Client: A methionine on a loop of my target, a DUF4440 domain-containing protein from Lactobacillales, meets three aromatic side chains of my nanobody.

The target is: MMTIQETSQAIKEAILANDMTAVDYLVADNARFVHMGITFDKASEFEVFNTKKFIYKSIEVAKESVEDYGNTAIIYRKLKLTAVVNGNEVTNPFVVSEVFTRQSGDSWQMVASTYTRIAADFDDYQLL

The starting nanobody is: EVQLVESGGGLVQAGGSLRLSCVASGITDGLQFAAWYRQPPGNERDWVATIYVDITRYADSVKGRFTVSRDNAKNTLYLQMNSLEPEDTATYYCWDYLHDIWGQGTLVTVSS

Backbone model:
């Protein structure tokens, strides 16, 4: 039985390993993902990983905050993501939010994530 | 230095077609995360279409009529516009997300 943080860590580790079967298990079927202000469903989000058009190389977390509301939890991270996008390696600074809901049997599933690119200086940006 | 240059705008009659181009220079990762916006005369800039890697999304007003695509070898983003309506009249802008840079725009005028 995994905590919220353990669930989030397992998702991150699975994405870095490009193990989308493991990610699928921890992500709700009706989950939504936001990139560039555009909302993607689970199938569309997974397609870029399954086709290897988007490969995570590293996630460097500078700060993390966990907000636990009982049956819902939100994790915020200030991080730098290094990824290969159609063969081009890029590193970008983000605030990432991940929203989890408690399932029966005390497990958690991710129901949403949002990537917001940090336009300000990364070192000066205040997460909370 | 990243630069985006749009072209292909012009005057077209309603029901016609145009293909816009946006050429990126000075980048190796350009236009992988990119979008088209448009600014109708006297109005705010509106989102038209996004390309996120190879995933595309469209504003409801252009779905089925407009198609965004990318040619990685030419560092060029395209917007194919079919079944044009007078309401599509605008200056069209290309935007690169990773560098937060805009082109100068290309004017499309659709006459009734």
């Amino acid at each position: 039985m995994m905590t919220i943080q353990e669930t989030s860590q397992a998702i991150k580790e699975a994405i870095l390993a490009n193990d989308m079967t493991a990610v699928d298990y921890l992500v709700a079927d009706n989950a939504r993902f936001v990139h560039m202000g555009i909302t993607f469903d689970k199938a569309s989000e997974f397609e870029v990983f399954n086709t290897k058009k988007f490969i995570y190389k590293s996630i460097e977390v500078a700060k993390e905050s966990v907000e636990d509301y009982g049956n819902t939890a939100i994790i915020y991270r200030k991080l730098k993501l290094t990824a290969v996008v159609n063969g081009n390696e890029v590193t970008n600074p983000f605030v990432v939010s991940e929203v989890f809901t408690r399932q029966s049997g005390d497990s958690w599933q991710m129901v949403a994530s949002t990537y917001t690119r940090i336009a300000a200086d990364f070192d000066d940006y205040q997460l909370l | 230095e990243v630069q985006l240059v749009e072209s292909g705008g012009g005057l077209v009659q309603a029901g016609g077609s145009l293909r816009l181009s946006c050429v990126a220079s000075g980048i190796t990762d350009g236009l992988q995360f990119a979008a088209w916006y448009r600014q109708p005369p006297g109005n705010e800039r509106d989102w038209v279409a996004t390309i996120y890697v190879d995933i595309t999304r469209y504003a409801d007003s252009v779905k089925g009529r407009f198609t965004v695509s990318r040619d990685n070898a030419k560092n060029t983003l395209y917007l194919q516009m079919n079944s044009l309506e007078p309401e599509d009249t605008a200056t069209y802008y290309c935007w690169d997300y990773l560098h937060d840079i805009w082109g100068q725009g290309t004017l499309v005028t659709v006459s009734s």

Consultant: That is the target's M36, with numbering sequential along each chain rather than by an antibody scheme. All structures here are computed, and each effect comes from comparing predicted interfaces, not from measurement.

Client: What about F33→Y in the binder's CDR1? The phenylalanine rests against the target's M36, F54 and V85.

Consultant: It is predicted to be harmful, leaving no reliable binding pose. The added hydroxyl probably suits this nonpolar patch poorly.

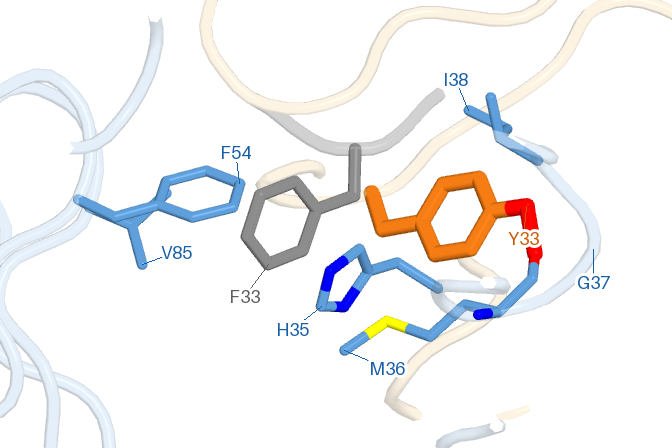
F33→Y beside target M36, F54 and V85, with the old side chain gray, the new one orange and target residues blue. Only one of the repeated predictions is pictured each time, with dashes for its possible hydrogen bonds; the discussion ignores those that don't recur across predictions.

Client: And D54→E in CDR2, where the aspartate forms a salt bridge with the target's K53?

Consultant: This is predicted to be tolerated, with no real change, so the start stays. Glutamate keeps the bridge but approaches the target's negative E47, which may offset small contact gains elsewhere.

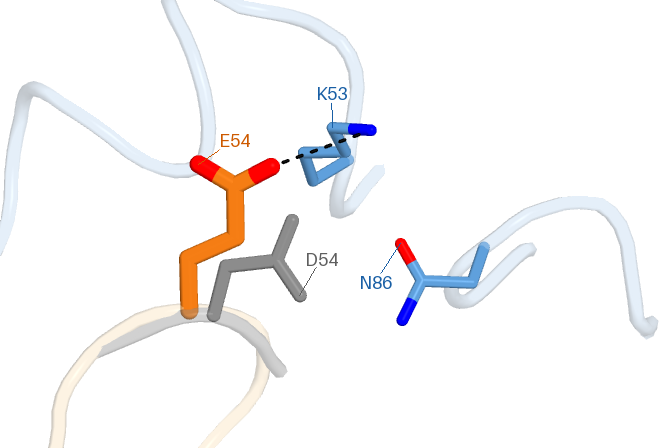
D54→E near target K53 and N86.

Client: Y52→P replaces a CDR2 ring lying against the target's H35 and F40. How does that fare?

Consultant: Proline is predicted to be damaging, and the complex becomes uncertain. It probably cannot fill the ring's space, and it also constrains the backbone.

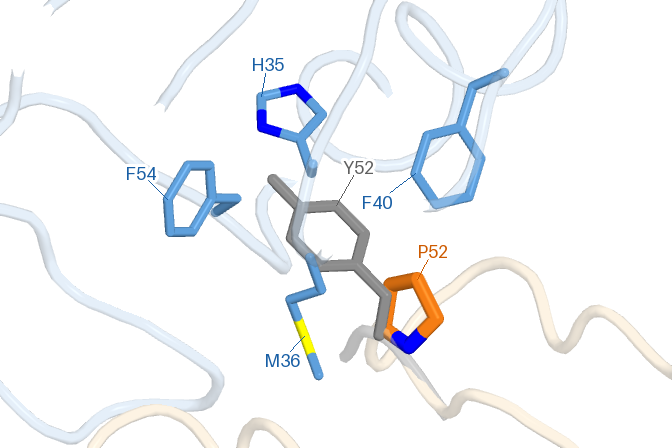
Y52→P overlaid on the earlier pose, with target H35, M36, F40 and F54.

Client: Take V53→M, D54→G and I55→G together. On the target, the valine touches K53 and V85, the aspartate pairs with K53, and the isoleucine meets F40, S44 and V48.

Consultant: The combination is predicted to be harmful, with no dependable pose. Two glycines could strip away packing and loosen CDR2, but no single substitution can be blamed.

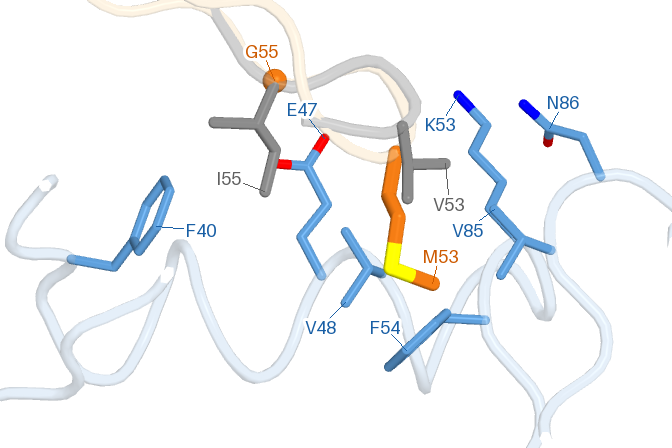
V53→M and I55→G overlaid on the earlier pose, near target F40, V48, K53 and V85.

Client: What of D54→E, R57→Y and L98→V? Besides the aspartate's bridge, the arginine touches target I38 and F40 and hydrogen-bonds to S44, while the leucine's backbone bonds to target R117.

Consultant: This design is predicted to be damaging and cannot be placed with confidence. Since D54→E alone is tolerated, suspicion falls on the other two.

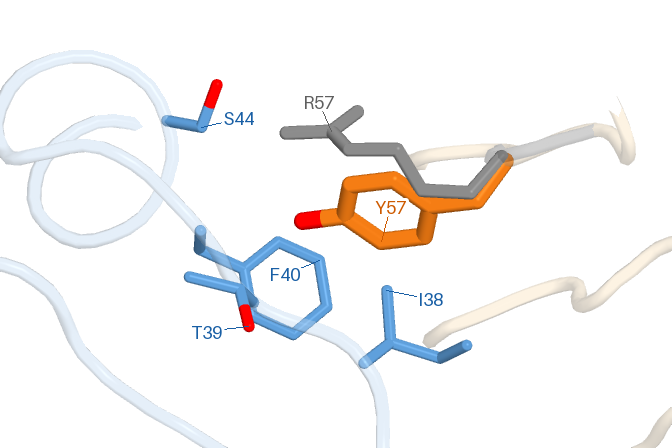
R57→Y overlaid on the earlier pose, with target I38, T39, F40 and S44.

Client: In CDR3, Y97 leans on the target's M36 and R117. What does Y97→N do?

Consultant: It is predicted to be harmful, and no convincing pose emerges. A small amide likely cannot replace the ring's broad surface against those long side chains.

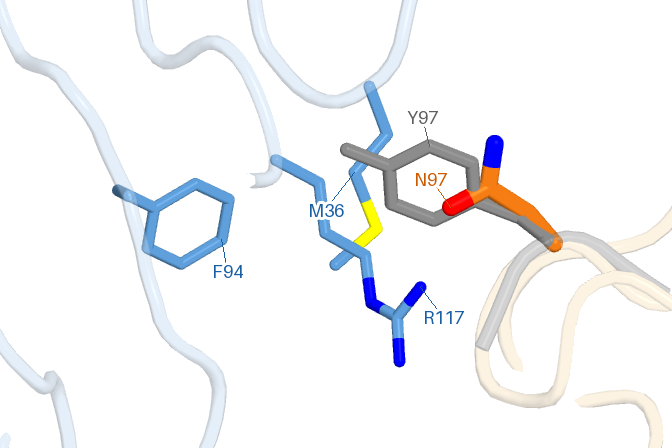
Y97→N with target M36, F94 and R117.

Client: And W95→Y nearby, where the tryptophan touches the target's M36?

Consultant: Although still aromatic, tyrosine is predicted to be damaging, leaving the pose in doubt. The larger ring system may cover the methionine better or support the binder's loop.

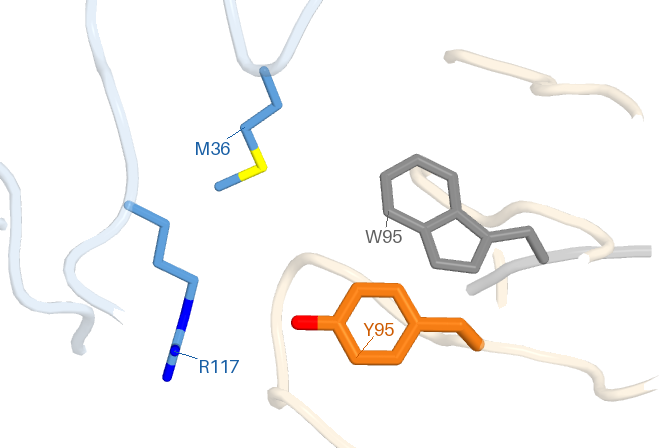
W95→Y with target M36 and R117.

Client: Consider T28→D, F33→W and L98→V. The threonine and leucine backbones bond to target N88 and R117, respectively, and the phenylalanine occupies the M36 patch.

Consultant: Together they are predicted to be harmful, again without a trustworthy pose. Tryptophan may crowd the patch, though this design cannot separate the three effects.

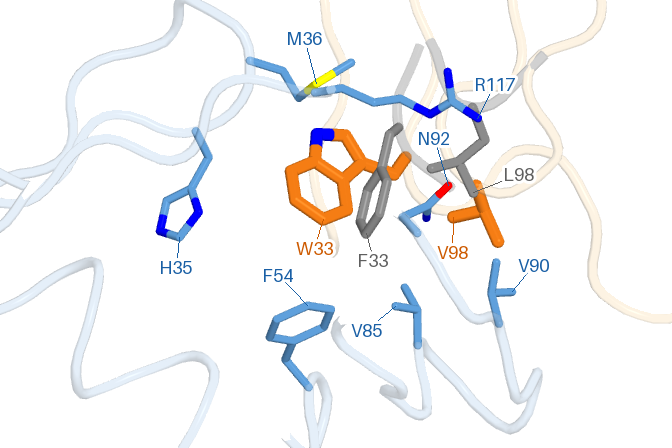
F33→W and L98→V among target M36, F54, V85, V90 and R117.

Client: What about I55→L? The isoleucine sits against the target's F40, S44 and V48.

Consultant: Leucine is predicted to be advantageous, making this the best design so far. It keeps the same partners, while binder Y52 gains contact with target M36, and binder L98 with target N92. Its different shape may let the nanobody settle more closely.

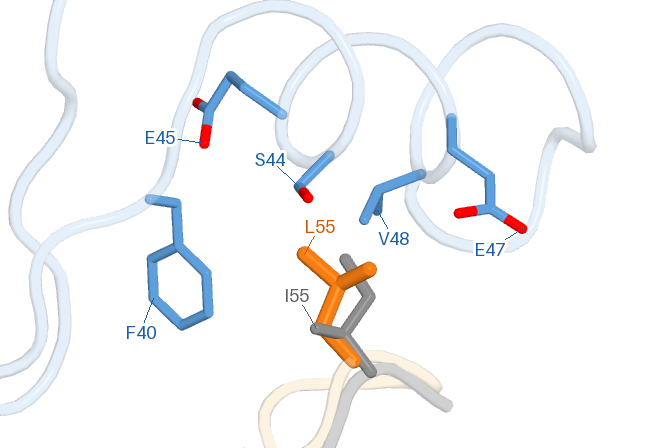
I55→L with target F40, S44 and V48.

Client: On that design, Y52 touches target H35, M36, F40 and F54. How does Y52→I compare?

Consultant: It is predicted to be damaging. Isoleucine retains only M36 and F40, and binder V53 loses target F54. Being hydrophobic seems insufficient without the ring's reach.

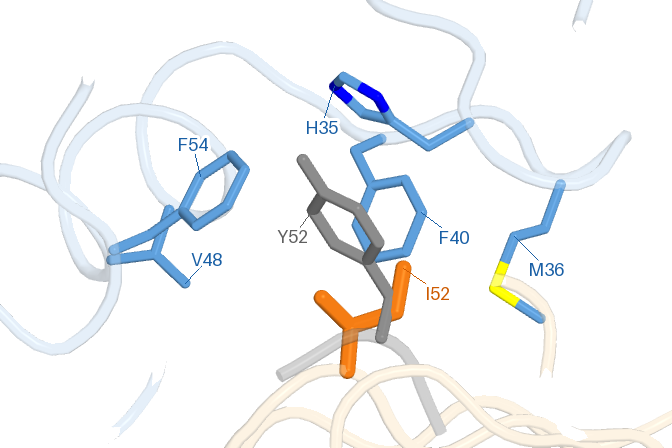
Y52→I with target H35, M36, F40 and F54.

Client: Back on the I55→L design, what about R57→N? The arginine lies along the target's I38 and F40.

Consultant: This is predicted to be severely harmful, with no credible pose. Asparagine lacks both the positive charge and the long stem that can lie across that strand, and either could matter.

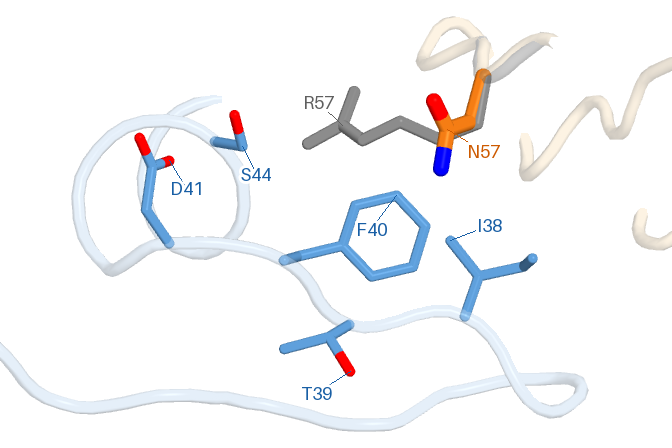
R57→N overlaid on the earlier pose, with target I38, T39 and F40.

Client: And Y52→Q, replacing the ring amid target H35, M36, F40 and F54?

Consultant: Glutamine is predicted to be very damaging, and the binder's placement becomes unreliable. A flexible polar chain is probably a poor match for these largely aromatic neighbors.

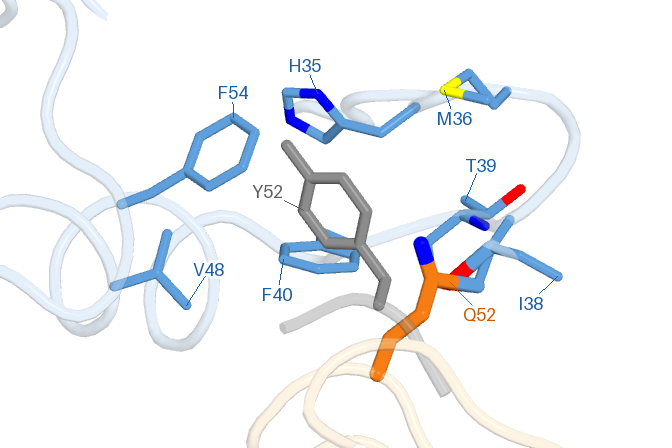
Y52→Q with target H35, M36, F40 and F54.

Client: Suppose V53→L, Y97→I and L98→S come together. On the target, the valine touches V48, K53 and F54, the tyrosine M36 and R117, and the leucine N92. The latter two also hydrogen-bond to R117.

Consultant: The set is predicted to be highly harmful, yielding no firm pose. Losing the tyrosine ring may contribute, as with Y97→N, but the effects are entangled.

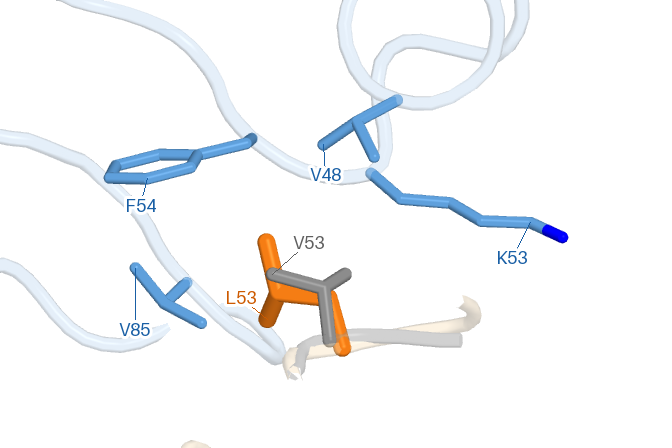
V53→L overlaid on the earlier pose, with target V48, K53, F54 and V85.

Client: What does D54→T do to the I55→L design? The aspartate still has its salt bridge to target K53.

Consultant: It is predicted to be helpful and joins I55→L in the best design so far. Threonine touches K53 without the bridge, and the backbone of binder V53 gains a hydrogen bond to target N86. With target E47 nearby, a neutral residue may suit better than either acid.

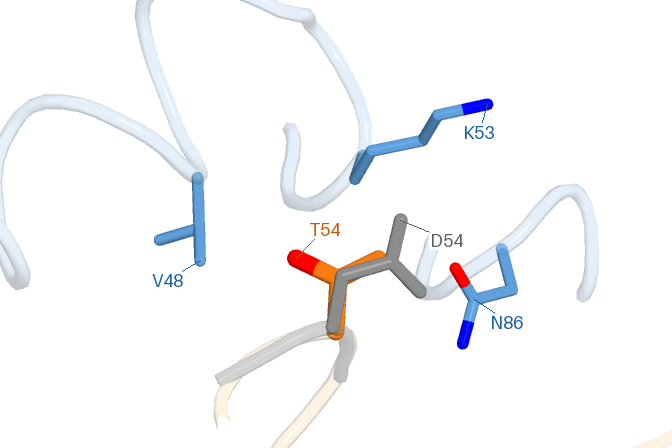
D54→T with target V48, K53 and N86.

Client: From there, what about Y52→R? The tyrosine hydrogen-bonds to target H35 and touches it, along with M36, F40 and F54.

Consultant: Arginine is predicted to be harmful, so tyrosine stays. It keeps H35 and F40 and adds a salt bridge to target E45, but loses M36 and F54. Binder F33 and T50 also lose M36, suggesting that the charge pair cannot repay the lost packing.

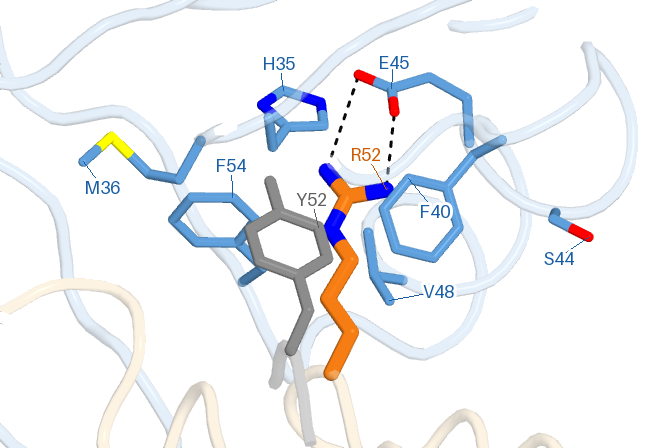
Y52→R with target H35, M36, F40, E45 and F54.

Client: And F33→L, L55→V and R57→K? On the target, the phenylalanine touches M36, F54 and V85, and the leucine F40, S44 and V48. The arginine touches I38 and bonds to the T39 backbone.

Consultant: This trio is predicted to be strongly advantageous and is carried forward. The new leucine keeps M36 and F54, valine exchanges V48 for E47, and lysine adds F40 to the arginine's contacts. Binder Y52 gains a hydrogen bond to target E45, though CDR1 gives up contacts with target N86 and V90. Smaller side chains may permit a snugger fit, but none can take individual credit.

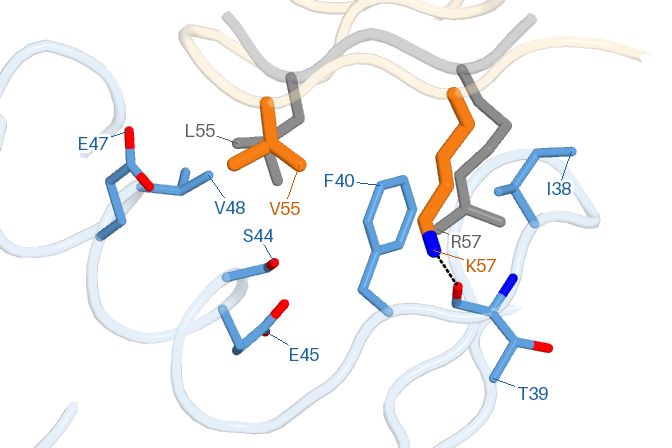
L55→V and R57→K with target I38, T39, F40, S44 and E47.

Client: Which design is best overall?

Consultant: That one, carrying F33→L, D54→T, I55→V and R57→K relative to the start. Its modelled interface is confident and is predicted to be far better than the original.

Its sequence is: EVQLVESGGGLVQAGGSLRLSCVASGITDGLQLAAWYRQPPGNERDWVATIYVTVTKYADSVKGRFTVSRDNAKNTLYLQMNSLEPEDTATYYCWDYLHDIWGQGTLVTVSS

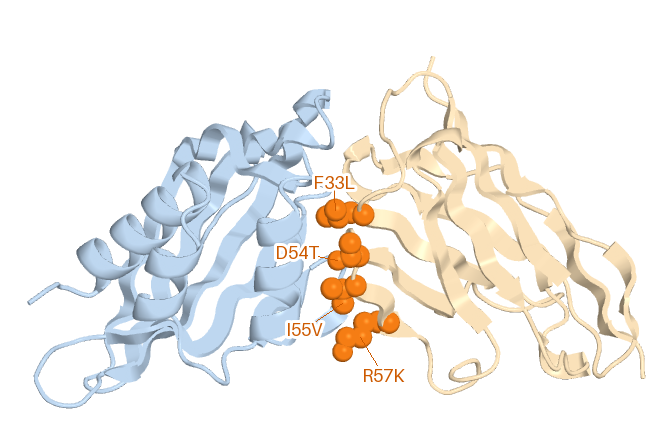
The final complex, target pale blue and binder pale orange, with side chains that differ from the start as orange spheres.

Client: So what does this target want from a binder?

Consultant: The predictions favor nonpolar cover over the target's M36, F40 and F54. On the binder, that means tyrosine at 52, whose ring spans all three while its hydroxyl can bond to target H35 and E45, plus tryptophan at 95 and tyrosine at 97. They favor a small neutral residue at 54, an aliphatic one at 55, and a long positive side chain at 57 along target I38 and F40. Leucine at 33, valine at 55 and lysine at 57 are supported only as a set.

They argue against enlarging position 33, shortening 57 to asparagine, or giving up the ring at 52 or 97. Here a salt bridge appears to be worth less than well-fitted packing.